A protein surface that mixes acidic, basic and exposed nonpolar side chains poses an awkward chemical problem: a binder has to cover the greasy parts without stranding charges away from water. The target here, bacterial single-stranded DNA-binding protein, offered such a surface on its β-strands and neighbouring loops.

Target sequence: MSLNKAMIIGNLGADPEVRFTQSGTAVGNLRIATNEKWTDKSGQRQERTEWHRVVVFGKTAENCQKYLKKGRQIFVEGRIQTNEWQDKDGNKRYTTEIVASNVTFLSGGSGGGDYSDSGSSSGGGGYTQERPQVESNYDQSFNDDEIPF

Starting minibinder, 92 residues: GDEEFLALFSEEELEIVRQMLEVAMEIFQRKVEEHGGSYDDESLEDEAWEDAYWWARVLGLNMNDPRDFEMYRRIFEEALERFLRRRRRRQQ

This is the structural model for those sequences.
Amino acid sequence: MSLNKAMIIGNLGADPEVRFTQSGTAVGNLRIATNEKWTDKSGQRQERTEWHRVVVFGKTAENCQKYLKKGRQIFVEGRIQTNEWQDKDGNKRYTTEIVASNVTFLSGGSGGGDYSDSGSSSGGGGYTQERPQVESNYDQSFNDDEIPF
Amino acid sequence: GDEEFLALFSEEELEIVRQMLEVAMEIFQRKVEEHGGSYDDESLEDEAWEDAYWWARVLGLNMNDPRDFEMYRRIFEEALERFLRRRRRRQQ
Repeated sequence: MSLNKAMIIGNLGADPEVRFTQSGTAVGNLRIATNEKWTDKSGQRQERTEWHRVVVFGKTAENCQKYLKKGRQIFVEGRIQTNEWQDKDGNKRYTTEIVASNVTFLSGGSGGGDYSDSGSSSGGGGYTQERPQVESNYDQSFNDDEIPF
Repeated sequence: GDEEFLALFSEEELEIVRQMLEVAMEIFQRKVEEHGGSYDDESLEDEAWEDAYWWARVLGLNMNDPRDFEMYRRIFEEALERFLRRRRRRQQ
């Protein structure tokens, strides 16, 4: 018995990259920034930005391509996966990614319209929220566990 | 040229080859834009290699197969050559 779950709320660092496989399934690659602030033992304020690669599939990927741009805020729920790759010199390298099962488009402080898998509706899930919250935008997202990968 | 490079591949391979050429070209352009329009070839090339590698796997290449890895390498190198040639033309 095990659990593999990751959840992040963050902002796109670049426009979504979305392409279609030969089978016709859309695959998207999202680059998401999360920020953490804390006060260390010496009383100094610290801040760290962490970058995440998020993989999206199918209709969710298409909606990301259509409605998201650099700077937009989203909630992602998925699983952690580490990919091995080989650099030009033949050295093995590893990159950790989140394979999304659910993506919610948030209307965070930048004030974009609240877009989701349903497409052209600009209304959010009932509220414009003060901070990103899954429940306020949850119903606009698809949860798709079929990953053509 | 363009048709000479594509002639290296079977018809079954051409769809992914064309798609990967397009992907790699877009990645090079994006990396240059992220670095303020300057191209520092070693650093940007390494970043582009990783990003294109990711797409190669996702789009159907088996990167553990030496034949597919060599195909990826050829595609990447061709895309880089085209990208650099395009940049030289713009400077004229």

All structures and outcomes were computed, with the effect of each swap inferred from a predicted interface rather than measured.

In the starting model, the binder's second helix faced target Glu17, Arg19, Phe20 and Gln22. Its third helix laid Trp54 and Trp55 across the strands around target Asn29, and Trp49 and Tyr53 against target Trp85. Each new design was made from the best so far, called the parent, and compared with it.

The first design carried Q19F, E22K and R57I, and predicted binding deteriorated. Binder Gln19 had hydrogen-bonded to the backbone of target Phe20, which the new phenylalanine only grazed. Binder Glu22 had paired with target Arg19, and binder Arg57 had rested on target Asn83; neither replacement found a lasting partner. Putting greasy groups at polar contacts, or a positive charge near an arginine, may have been costly, but the effects could not be separated. The parent was kept.

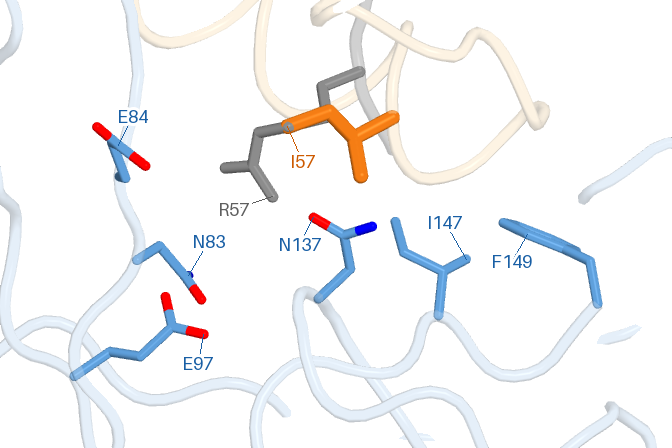
R57I is shown near target Asn83 and Glu97, with the old side chain gray, the new one orange and target residues blue. Throughout, dashed lines are the polar contacts of just the one model drawn; only those that persist from model to model count as bonds in the text.

For the design with E22H, D46S and Y53F, modelled affinity stayed about level, leaving the parent in place. The binder gave up the salt bridges from its Glu22 to target Arg19 and from its Asp46 to target Lys88, suggesting that neither was essential. Binder Phe53 still lay against target Trp85 and Gln86, a contact that needed no hydroxyl.

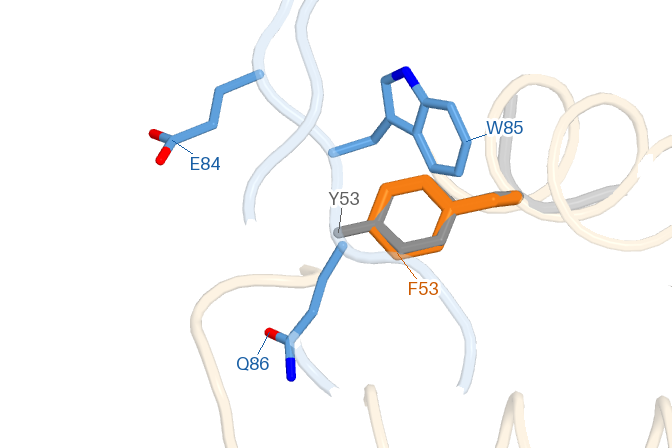
Y53F appears beside target Trp85 and Gln86, with the old binder laid onto the new pose.

With V23I and D51E present, the binder's hold was expected to remain much the same, and neither swap was kept. Binder Ile23 leaned on target Arg19 as valine had. The longer acid at binder position 51 lost its salt bridge to target Arg53 and approached the like charge of target Glu17. That looked unfavourable, so the contacts did not readily explain the tolerance.

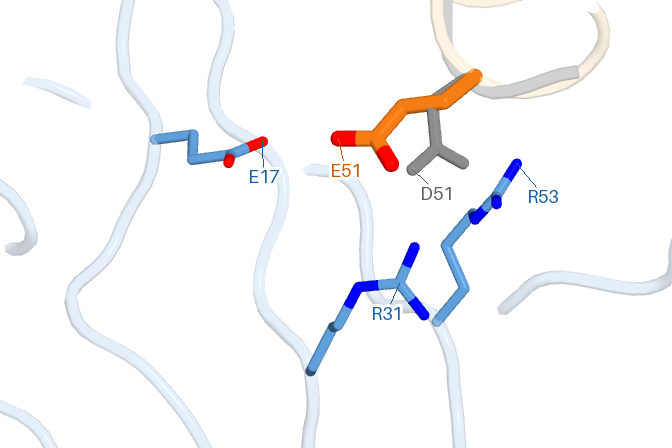
D51E is shown among target Glu17, Arg31 and Arg53.

Together, Q19M, W54T and W55Q seemed to hurt predicted binding severely and were discarded. In the parent, binder Trp54 covered target Asn29, Arg53 and Val55 and hydrogen-bonded to Glu97, while binder Trp55 spread over target Glu17, Val18, Arg19, Val27 and Asn29. The new design could not be placed reliably on the target. Small polar side chains probably could not replace two broad indole rings, although the loss of binder Gln19 may also have contributed.

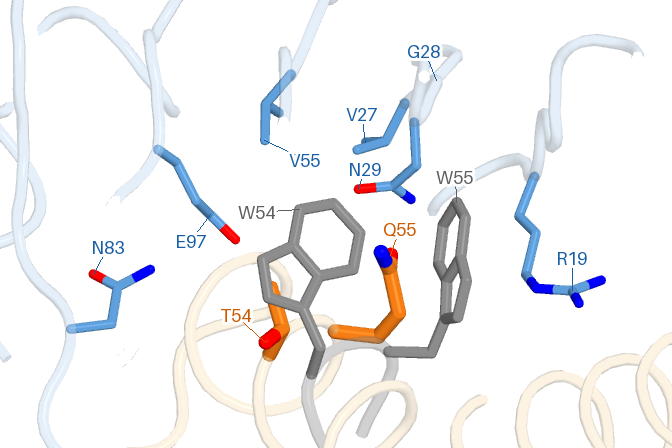
W55Q and W54T are shown with target Arg19, Val27, Asn29, Val55 and Glu97.

In a word, the prediction for E45L with Y53L was worse, so the parent stood. Binder Leu45 could not continue glutamate's salt bridge to target Lys88. Binder Leu53 still met target Trp85 but no longer Gln86. A branched side chain may have fitted that surface less well than a flat ring, though this design did not isolate the effect.

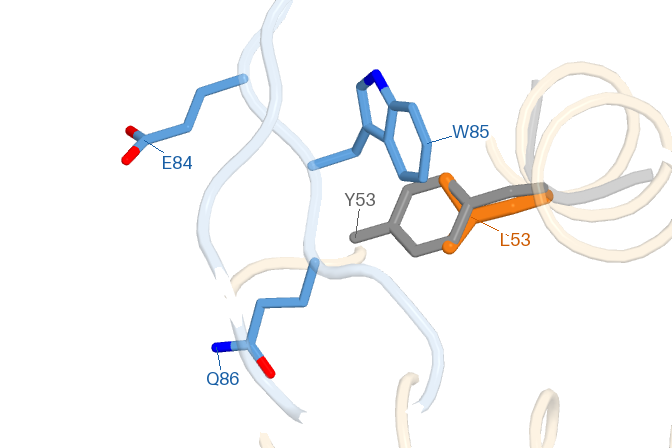
Y53L is shown next to target Glu84, Trp85 and Gln86.

After E15S, Y53F and F69Y, computed binding remained comparable, and the parent was retained. Binder Ser15 hydrogen-bonded to target Gln22, where glutamate had simply rested, and binder Tyr69 only brushed target Gln86, against which phenylalanine had sat. Binder Phe53 kept target Trp85 but this time lost Gln86. Leucine had lost the same contact, so that loss alone was an unlikely explanation for the previous result.

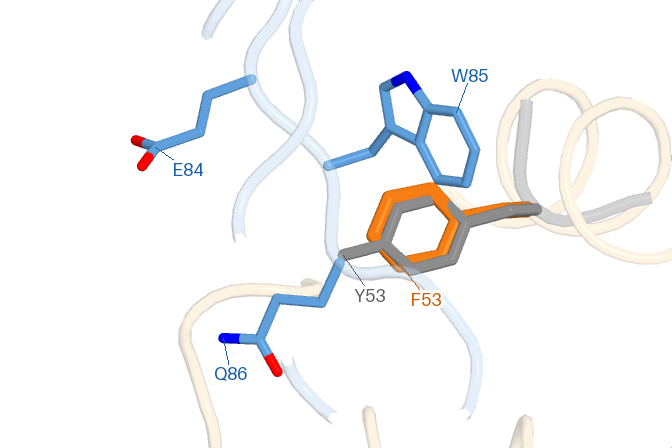
Y53F is drawn with target Glu84, Trp85 and Gln86.

For the design with W49I, D51W and R57L, predicted affinity fell sharply, and the swaps were dropped. Binder Trp49 had lain along target Trp85, Asp87 and Lys88 while hydrogen-bonding to the backbone of Gln86. Isoleucine offered neither a broad face nor a side-chain donor. The other swaps put a bulky ring where the binder had paired with target Arg53 and removed the arginine beside target Asn83. No trustworthy arrangement of the complex emerged, and any of these changes could have been responsible.

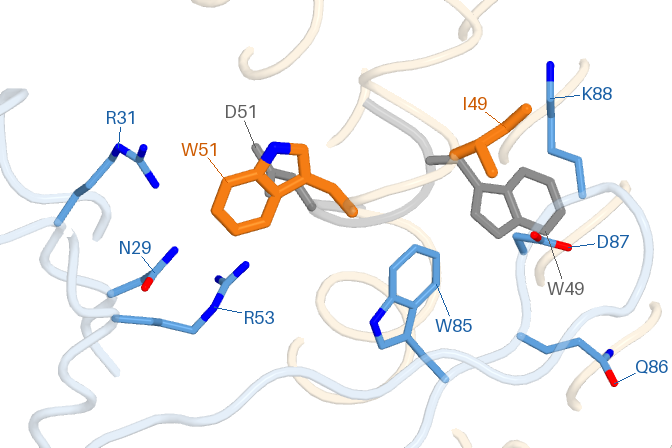
W49I and D51W are shown near target Arg53, Trp85, Gln86 and Lys88, with the variant laid onto the earlier design's pose.

Given V23A and L59V, the binder's modelled grip held about steady, and the parent stayed. Even alanine at binder position 23 reached target Arg19. Binder Val59 lost leucine's contact with target Thr21, and binder Gln19 lost its bond to the target backbone, while binder Glu50 gained a salt bridge to target Arg53. Either the losses were minor or new contacts offset them.

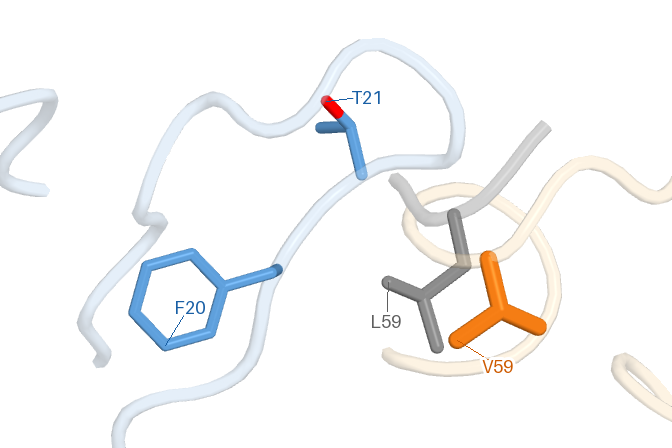
L59V is shown beside target Phe20 and Thr21.

The pair E26D and R30K seemed to help predicted binding, and this design became the parent. Both swaps kept the charge while shortening the side chain: binder Asp26 still paired with target Arg19, and binder Lys30 with target Glu17. The shorter pair may have suited the spacing of those opposite charges. The contacts did not clearly explain the gain, however, since Lys30 also neared the positive target Arg19, binder Glu22 lost its salt bridge, and binder Trp55 lost its hydrogen bond to target Glu17.

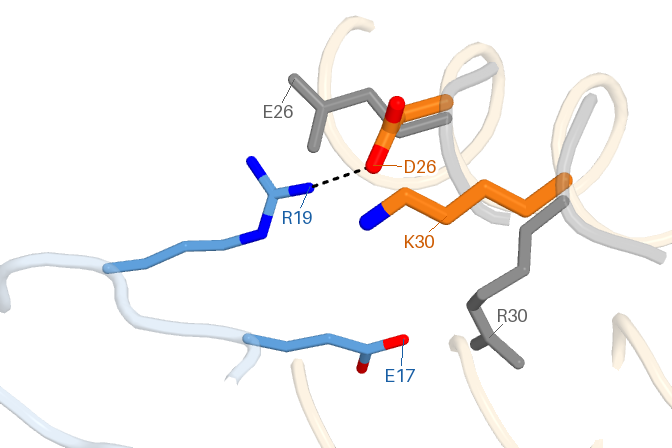
R30K and E26D are shown opposite target Glu17 and Arg19.

The computed verdict on I16L, D26W and L59Q was worse, and none was carried forward. Binder position 16 only skimmed target Gln22 before and after. Binder Trp26 lay over target Glu17 and Arg19 but forfeited the salt bridge, while binder Gln59 made only glancing contacts where leucine had sat on target Thr21. The added ring plausibly failed to repay the lost charge pairing, though the polar glutamine may have shared the blame.

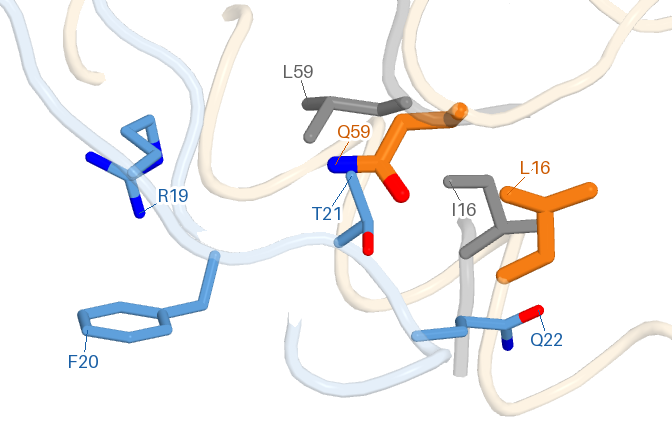
L59Q and I16L are shown along target Arg19, Phe20, Thr21 and Gln22.

Predicted binding after V58A and M63L remained comparable, so the parent was unchanged. Binder Ala58 scarcely reached target Val27, which valine had covered, but binder Trp54 picked up contact there, perhaps compensating. Binder position 63, in a loop, had no regular partner in either form.

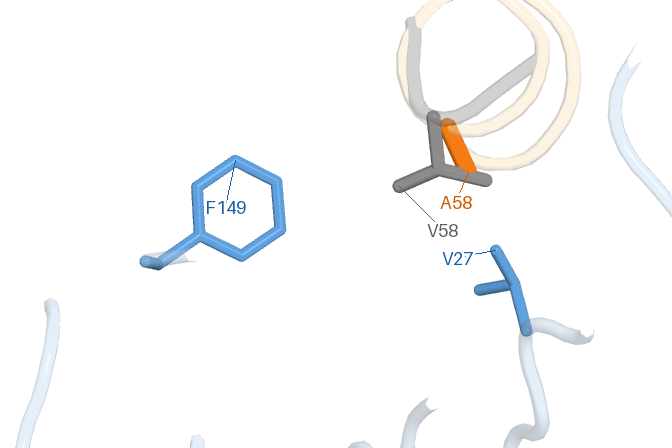
V58A is shown with target Val27 and Phe149.

For the design with E15P, E22Q and E45M, modelled affinity rose, making it the new parent. Binder Pro15 kept only a faint touch on target Gln22, binder position 22 remained without a steady partner, and binder Met45 gave up the salt bridge to target Lys88. No new contact explained the gain. Removing three negative charges from an acidic binder might have helped, but that was conjecture. The result also made Y53L the likelier culprit in its earlier pairing with E45L.

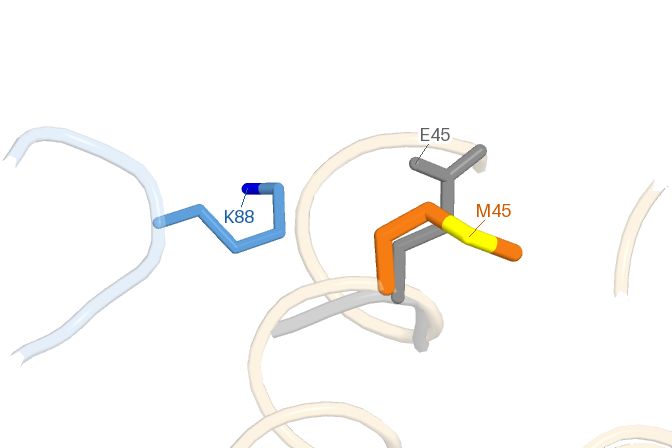
E45M is shown beside target Lys88.

With Q29E, V58K and N64K in place, the binder's hold was expected to change little, and the parent was kept. Binder Lys58 lay along target Val27 and Val55 and formed a salt bridge with Glu97. However, binder Arg57 lost the bridge it made to that same glutamate in the parent, so one pairing apparently just replaced another. Binder Glu29 found no partner, and binder Lys64 merely grazed target Asp145.

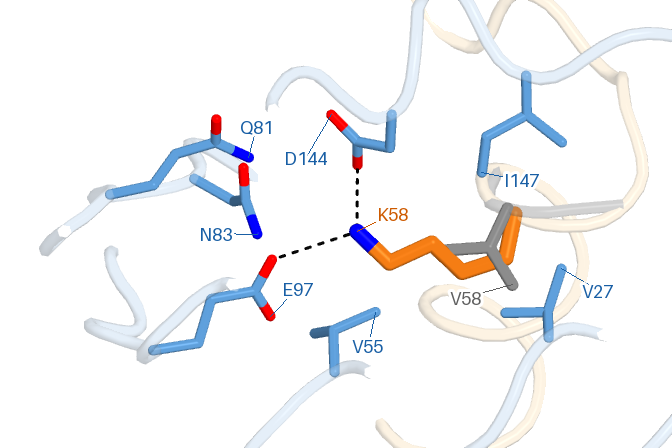
V58K is shown among target Val27, Val55, Asn83 and Glu97.

The swaps E50K, D51L and L59F seemed to hurt computed binding and were set aside. Binder Lys50 still touched target Trp85 and Thr95, but lost the hydrogen bond to the latter and brought a positive charge near target Arg53. Binder Leu51 abandoned the salt bridge to that arginine and rested on target Glu17. Binder Phe59 kept target Thr21 and added Arg19. Stripping both acids from beside a target arginine was a plausible cause, though no single swap was isolated.

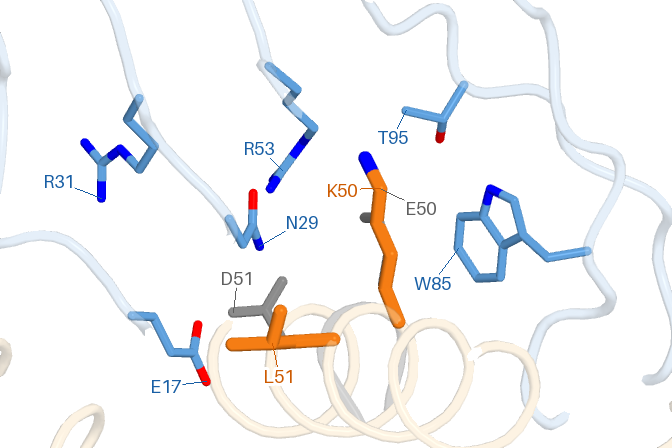
E50K and D51L are shown with target Glu17, Arg53, Trp85 and Thr95.

Summed up in a word, D2L, S38R and V58K were predicted to be neutral, and the parent remained. Binder positions 2 and 38 made no lasting target contact before or after. Binder Lys58 again lay on target Val27 and took over target Glu97 from binder Arg57, supporting the idea that exchanging one salt bridge for another bought little.

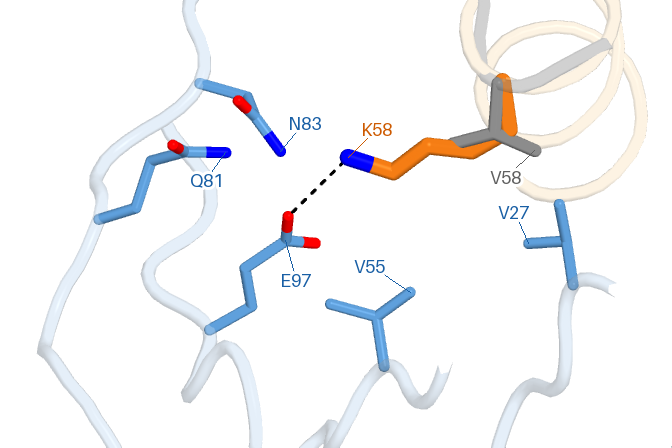
V58K is drawn with target Val27, Val55, Gln81, Asn83 and Glu97.

The best design overall thus combined E26D and R30K with E15P, E22Q and E45M. It had a confidently modelled interface and was predicted to bind better than the start.

Final sequence: GDEEFLALFSEEELPIVRQMLQVAMDIFQKKVEEHGGSYDDESLMDEAWEDAYWWARVLGLNMNDPRDFEMYRRIFEEALERFLRRRRRRQQ

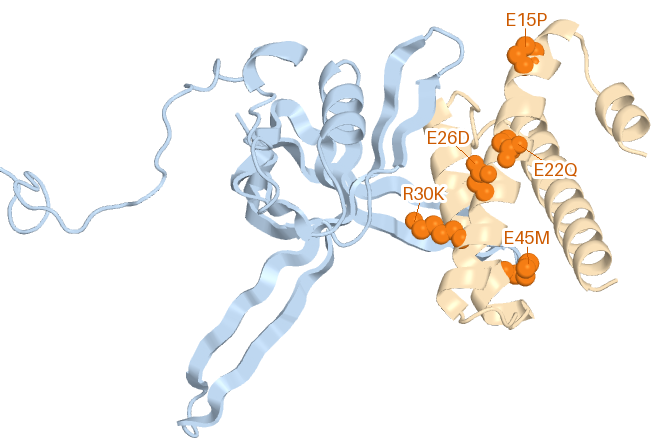
The whole final complex is shown with the target pale blue, the binder pale orange and the side chains that differ from the start as orange spheres.

The predictions favoured broad aromatic side chains on the binder's third helix: Trp54 and Trp55 across the target's strands, and Trp49 with tyrosine or phenylalanine at position 53 against target Trp85. Around these, they favoured matched charges, with binder Asp26 and Lys30 facing target Arg19 and Glu17, acids at binder positions 50 and 51 near target Arg53, and binder Arg57 by target Asn83 and Glu97. Binder positions 23 and 58 tolerated different sizes, and the glutamates at 15, 22 and 45 were better replaced as a group.

The changes to avoid, each seen only alongside other swaps, were above all removing the interface tryptophans, and also losing the ring at binder position 53, placing a positive charge at 50, or putting hydrophobic side chains at 19, 26, 51 or 57.